# Substitutions in a minibinder against a Poribacteria DNA-binding protein

The target is a DNA-binding protein from a Poribacteria bacterium, or possibly one domain of it. Its binding site is mostly helical, and the binder is a 78-residue miniprotein that meets it with two helices. All structures are computed, and every statement about binding rests on a prediction rather than a measurement.

Target sequence: MQKKITVSEIASYIGVAEVVVQSVINRQDADLIPYLDETMQSGEVGCSNFSIEGLPLLITKISYNIPTADIIDNLATQVHHLVSQEEEIESLRKTNDQLTTQSEQLQDLIDNLTRENRELQFSLDEASSRLNWRNLFLRKKS

Starting binder: SRRRRRRDDDDDDDDRDDEREELLENRRKMQILVEILLSFVDKNGDDLSDDIIREIEKVIRLWDNSQPRLERLLRRLR

A model of the two together, with the target as the first chain:
Amino acid sequence: MQKKITVSEIASYIGVAEVVVQSVINRQDADLIPYLDETMQSGEVGCSNFSIEGLPLLITKISYNIPTADIIDNLATQVHHLVSQEEEIESLRKTNDQLTTQSEQLQDLIDNLTRENRELQFSLDEASSRLNWRNLFLRKKS
Amino acid sequence: SRRRRRRDDDDDDDDRDDEREELLENRRKMQILVEILLSFVDKNGDDLSDDIIREIEKVIRLWDNSQPRLERLLRRLR
């Protein structure tokens, strides 16, 4: 129901070390608690999943030590990267379709040439047989 | 009719499922990134510099332009 994100993903998205994200979460600020998962039953401090709705607040708390412009630049770079991957996938699919079509056309050509070669071989064998028969007949007359 | 095709059709379906899953994961990542950016504008708009706002607008345009292409790619895999 609520969309969740891992601490590792948060760190990757905003371009900081995972320990930085985890250290802010471990403070257990009252305004962040509604967004934390409930994996603390073993007495271990930490959070493996975080509610996406709390990300602006979490990032604001992290940005006290990191300029907001750096965080936004990293997010923008990741969107550019994902869009570039999407464009590359589309281009590779178009190339693959073209190569598949060419391969099918070349296979058809090979099949046709193979058939023509067989037909020519048969014609050569027939001509050779008629010539051998003719030579045998001419030798007899002499 | 073609003797050079030796791969199982099941292998082709697995490749399509993997590609589709990757595209869906990229879609999830982009949506999270854009939601974070939009939340910054909603909550901090008066505090953000003009340079930062322009960068956010560029990213939103990239997201917006990428959605039809992503939907085309997903349809072709199913």

The site runs from a nonpolar region around target Tyr13, Ile59, Ile72 and Leu75, past Val79 and Leu82, to a charged stretch bearing Glu86, Glu90 and Arg93. Each step makes substitutions in the incumbent, the best design so far, and is judged against it.

## F40D+L77V

The predicted affinity of F40D+L77V shows a large decline from the incumbent. In the starting design, binder Phe40 in the first helix rests against target Ile59 and Thr68, while binder Leu77 in the second only grazes target Arg93. The variant has no reliable pose. Putting a carboxylate against a largely nonpolar surface is the likelier cause, although the substitutions are not tested separately.

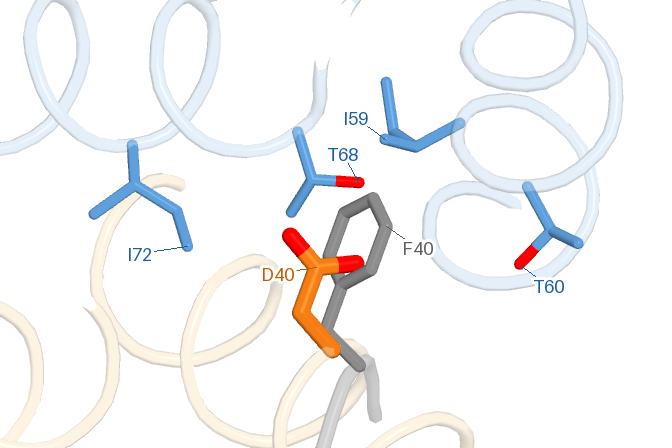
F40D near target Ile59, Thr60, Thr68 and Ile72, with the old side chain gray, the new one orange and target residues blue. Only one of the repeated predictions is pictured each time, with dashes for its possible hydrogen bonds; the description keeps to bonds found in a majority of the models.

## L23M+S66R

Once L23M+S66R is made, the binder is expected to grip the target more loosely than the incumbent does. Binder Leu23 lies against target Ile89, whereas methionine merely brushes target Glu86. The binder's new Arg66 forms a salt bridge with Glu86, but its Arg69 loses both packing and a bridge there. The added ion pair thus appears only to replace an existing one, while a nonpolar contact is given up.

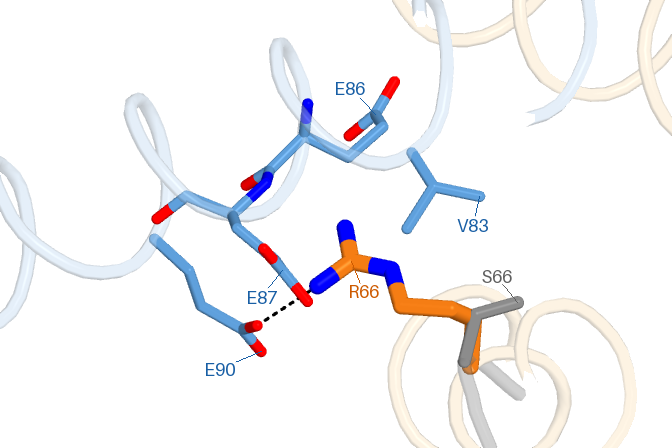
S66R with target Val83, Glu86, Glu87 and Glu90.

## R4K+R72M

R4K+R72M probably brings a loss in predicted affinity. Binder position 4, in a loop, has no lasting target contact with either side chain. Binder Arg72 pairs with target Glu90, which neutral methionine cannot do, and binder Arg69 and Leu70 each lose an interaction with target Glu86. The decline may reflect this wider loosening along the acidic stretch.

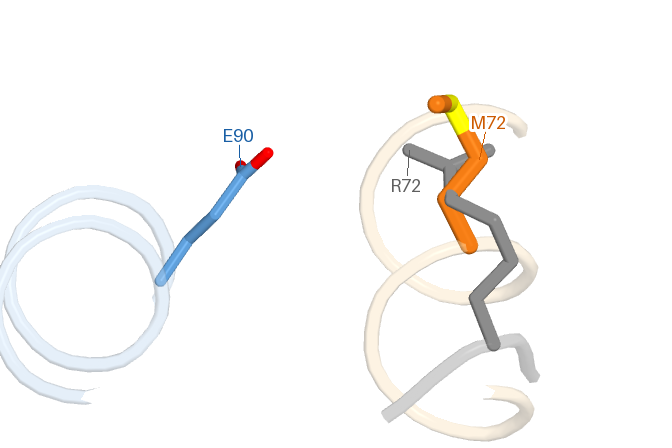
R72M with target Glu90.

## L37Y+E55L

The binder is changed by L37Y+E55L, and severe impairment of binding is predicted. In the incumbent, binder Leu37 fits against target Ile72 and Leu75, and binder Glu55 touches target Ala76 near the like charge of target Asp73. No dependable complex emerges for the variant. Leucine at 55 should remove that repulsion, so suspicion falls on tyrosine, which may be too bulky and polar for position 37.

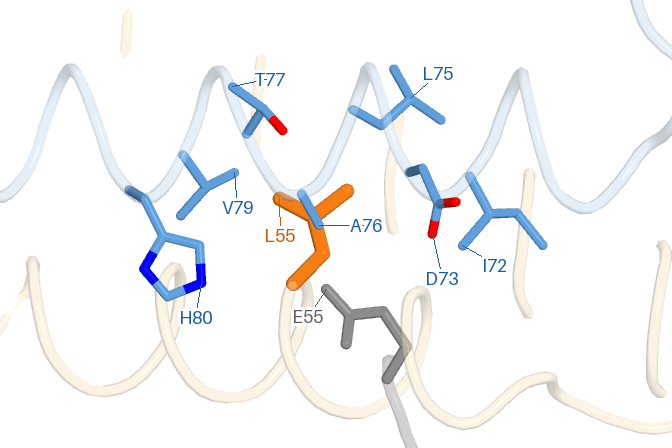
E55L, with the variant laid onto the earlier pose, near target Ile72, Asp73, Ala76 and Thr77.

## I52D+L70M

In a word, the prediction for I52D+L70M is better. Binder Asp52 touches target Ala69 and Ile72, as isoleucine did. Binder Met70 stays against target Glu86, without the backbone hydrogen bond seen with leucine. These contacts do not explain the gain, which may arise elsewhere: binder Met30 reaches target Val83, binder Ile36 reaches target Tyr13, and binder Ser66 hydrogen-bonds to Glu86. Both substitutions are carried forward.

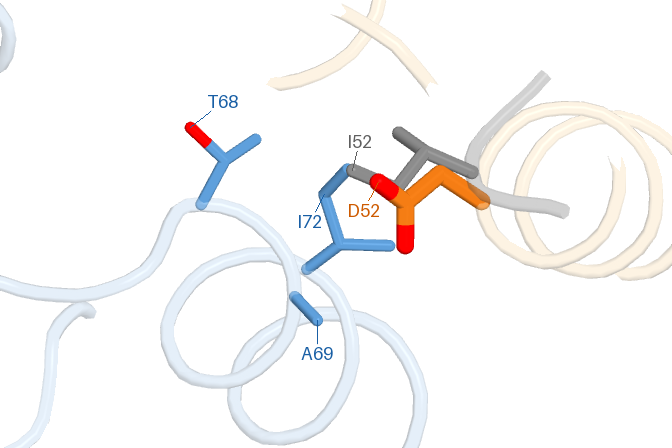
I52D with target Thr68, Ala69 and Ile72.

## K29Q+E35Y

The modelled affinity of K29Q+E35Y is an improvement over the incumbent. Binder Glu35 only skims target Ile52, whereas Tyr35 settles against it, and a ring plausibly suits this aliphatic neighbour better than a carboxylate. Binder Gln29 trades lysine's packing on target Leu82 for faint contact with Leu82 and target Tyr13. Binder Leu37 gains contact with target Ile72, while binder Arg28 loses a hydrogen bond to the backbone of target Lys4. The pair is retained, and the credit cannot be divided.

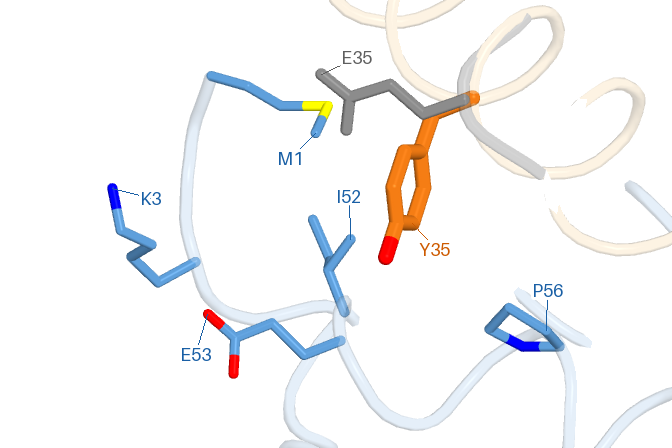
E35Y with target Lys3, Ile52, Glu53 and Pro56.

## V59I+L73K

With V59I+L73K, the binder is predicted to hold the target far more loosely than the incumbent does. Binder Ile59 keeps valine's contacts with target Ala76 and Val79. Binder Leu73 lies on target Ile89 and Glu90; lysine instead bridges to target Glu86 and Glu90 and brings positive charge near target Arg93. The first helix also loses contacts, including that of binder Leu23 with Ile89. The new salt bridges seem a poor exchange for nonpolar packing.

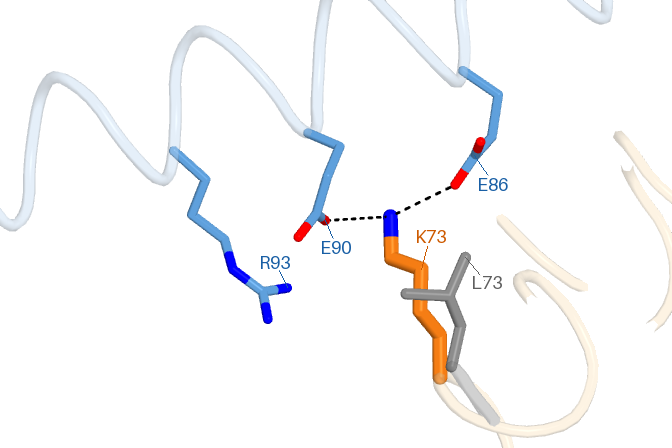
L73K, with the old binder laid onto the new pose, near target Glu86, Glu90 and Arg93.

## V34L+R69H

V34L+R69H most likely causes a large loss in computed affinity. Binder Val34 scarcely reaches target Val79, and leucine makes no stable contact. Binder Arg69 lies along target Glu86 and Glu90 and forms a salt bridge with the former. Shorter, mostly neutral histidine engages only Glu90, by packing and a hydrogen bond, and binder Ser66 also loses its bond to Glu86. Release of Glu86 is a plausible cause, though V34L may contribute.

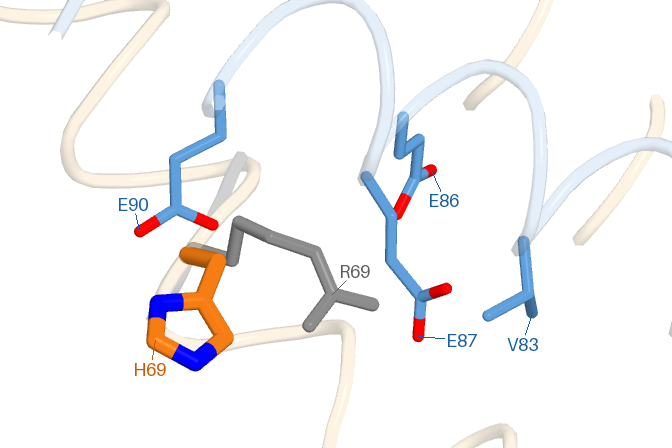
R69H with target Val83, Glu86, Glu87 and Glu90.

## L33F+R76E

The substitutions L33F+R76E have no net effect on predicted binding. Binder Phe33 keeps leucine's contacts with target Tyr13, Gln78 and Val79 and adds Leu75 and Leu82, but binder Ile36 loses Tyr13. Binder Arg76 pairs with target Asp97 while lying near target Arg93; glutamate pairs with Arg93 instead. Each position appears to trade one interaction for another, and the incumbent stands.

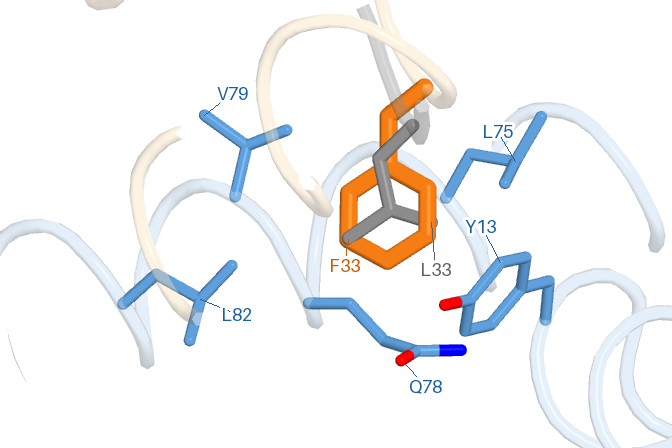
L33F with target Tyr13, Leu75, Gln78, Val79 and Leu82.

## K43Q+E55Y

The prediction for K43Q+E55Y is best summed up as neutral. Binder Tyr55 removes the like-charge pairing with target Asp73, rests on target Ala76 and hydrogen-bonds to target Thr77. Binder Gln43, however, only brushes target Pro56, against which lysine packed. Other contacts come and go on both helices, so gains and losses may cancel. Neither substitution is kept.

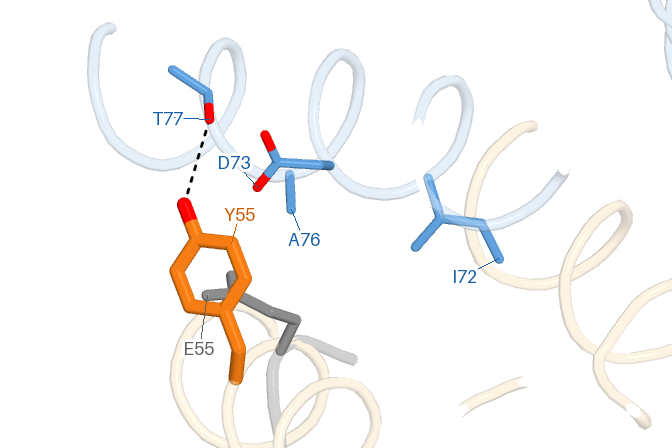
E55Y with target Ile72, Asp73, Ala76 and Thr77.

## V34E+L37R

For V34E+L37R, predicted affinity falls far below that of the incumbent. Both substitutions put charge where the binder faces nonpolar residues: Val34 is at the fringe of target Val79, and Leu37 sits on target Ile72 and Leu75. The variant cannot be placed with confidence. Together with the L37Y variant, this suggests that position 37 needs a modest aliphatic side chain, though neither step isolates it.

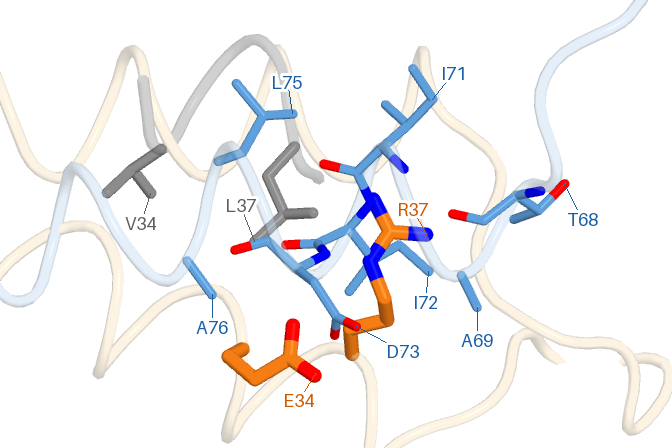
L37R and V34E, with the variant laid onto the earlier pose, near target Ile71, Ile72, Leu75 and Ala76.

## I36M+F40I

Once I36M+F40I is made, the binder is expected to grip the target more tightly than the incumbent does. Binder Met36 keeps isoleucine's contacts with target Tyr13, Leu55, Ile59 and Leu75 and extends to Ile10 and Ile14. Binder Ile40 stays on Ile59 but exchanges target Thr68 and Ile71 for Ile72, and binder Leu33 gains Leu75. A longer, flexible chain at 36 and a smaller hydrophobe one turn away plausibly fill this nonpolar region better. Both are carried forward.

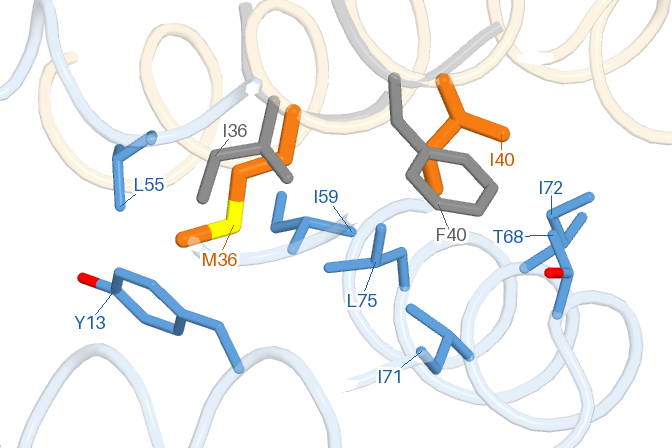
I36M and F40I with target Tyr13, Leu55, Ile59, Ile72 and Leu75.

## R76V+L77I

R76V+L77I probably makes no real difference to predicted affinity. Valine at binder position 76 gives up the salt bridge with target Asp97 but also ends the repulsion from target Arg93, which may balance it. Binder Ile77 lies against Arg93 just as leucine does. This end of the helix appears tolerant, and the incumbent is unchanged.

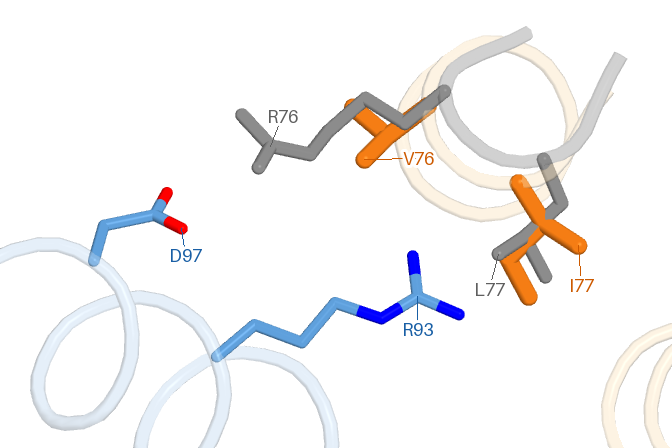
R76V and L77I with target Arg93 and Asp97.

## L33M+N44D

Changing the binder by L33M+N44D leaves modelled binding essentially unaltered. Binder Met33 reproduces leucine's contacts with target Tyr13, Leu75, Gln78 and Val79. Binder Asn44 has no persistent contact, and aspartate only grazes target Thr68. Position 33 seems to accept several sizeable hydrophobes, but this pair offers no reason to replace the incumbent.

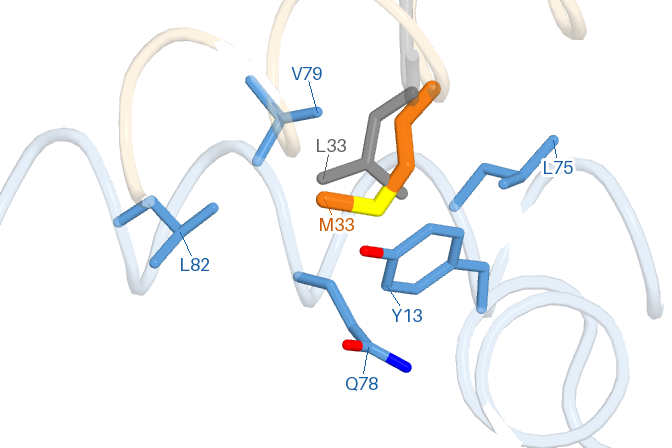
L33M with target Tyr13, Leu75, Gln78, Val79 and Leu82.

## E55I+L62V

In a word, E55I+L62V is predicted to be neutral. Binder Glu55 by now touches target Ile72 and Ala76, and isoleucine keeps only Ile72. Binder Val62 preserves leucine's contacts with target His80 and Val83, while binder Lys58 and Val59 also reach His80, perhaps compensating for the smaller side chain. The pair is not adopted.

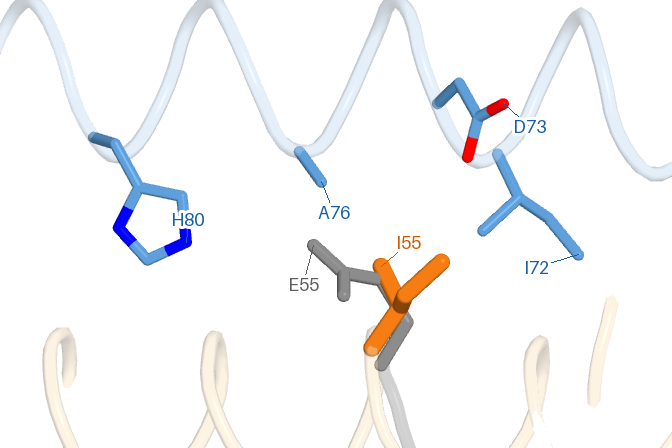
E55I with target Ile72, Asp73, Ala76 and His80.

## M30T+L73W

The computed affinity of M30T+L73W shows no departure from the incumbent. Binder Met30 spans target Val79, Leu82 and Val83, whereas threonine reaches only Leu82. Binder Trp73 leaves leucine's partners, target Ile89 and Glu90, to lie against target Arg93, where an aromatic ring is a reasonable match. That contact and a new salt bridge from binder Arg69 to target Glu87 may offset the losses. The incumbent remains.

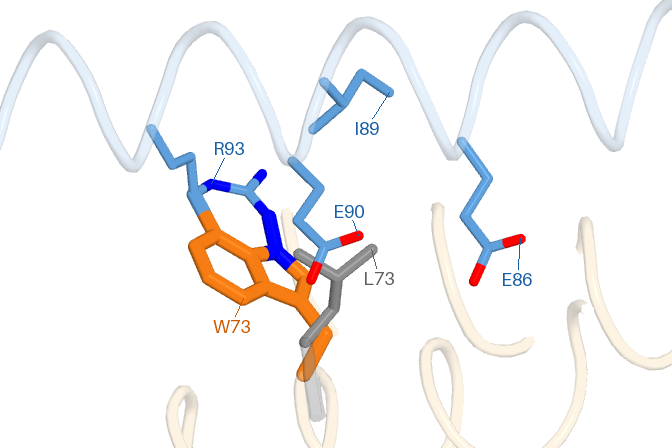
L73W with target Glu86, Ile89, Glu90 and Arg93.

## M30L+R72Y

With M30L+R72Y, the binder is expected to hold the target about as tightly as the incumbent does. Binder Leu30 keeps target Val79 and Leu82 but not Val83. Binder Tyr72 has no lasting contact, so arginine's bridge to target Glu90 disappears, but binder Arg69 now pairs with target Glu87 and Glu90. This compensation, not seen in the R72M variant, may explain why Arg72 is dispensable here. Neither substitution is retained.

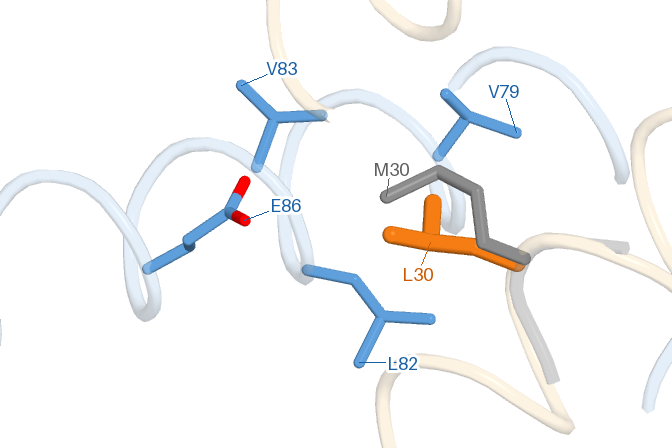
M30L with target Val79, Leu82, Val83 and Glu86.

## The resulting design

The best design carries K29Q+E35Y+I36M+F40I+I52D+L70M. It is predicted to bind far better than the starting design, with a confidently modelled interface.

Final binder: SRRRRRRDDDDDDDDRDDEREELLENRRQMQILVYMLLSIVDKNGDDLSDDDIREIEKVIRLWDNSQPRMERLLRRLR

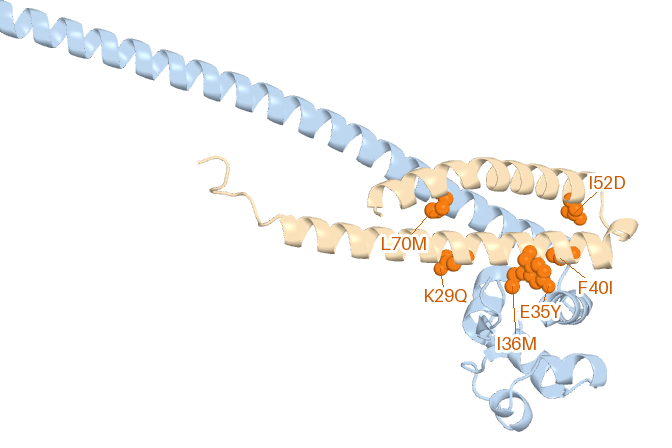
The whole final complex, with the target pale blue, the binder pale orange and the side chains that differ from the start as orange spheres.

## What the target wants from a binder

The predictions favor a closely fitted nonpolar face on the binder's first helix, although paired substitutions make every single-position preference an inference. Methionine at 36 reaches target Ile10, Tyr13 and Ile14, leucine at 37 covers target Ile72 and Leu75, and isoleucine at 40 meets target Ile59 and Ile72. Beside them, tyrosine at 35 lies over target Ile52, Leu55 and Pro56, and position 33 accepts leucine, methionine or phenylalanine.

At the charged end, the predictions favor arginine at binder position 69 against target Glu86 and Glu90, a hydrogen bond from binder Ser66 to Glu86, and nonpolar side chains at binder positions 23 and 73. Binder positions 30, 55, 62 and 76 allow more latitude.

The models disfavor charge at binder positions 37 and 40, a bulky polar ring at 37, histidine at 69 and lysine at 73. Position 34 is best left as valine, since both replacements occur in variants predicted to bind far worse. Extra salt bridges are not worth pursuing where they displace existing ones or cost nonpolar packing.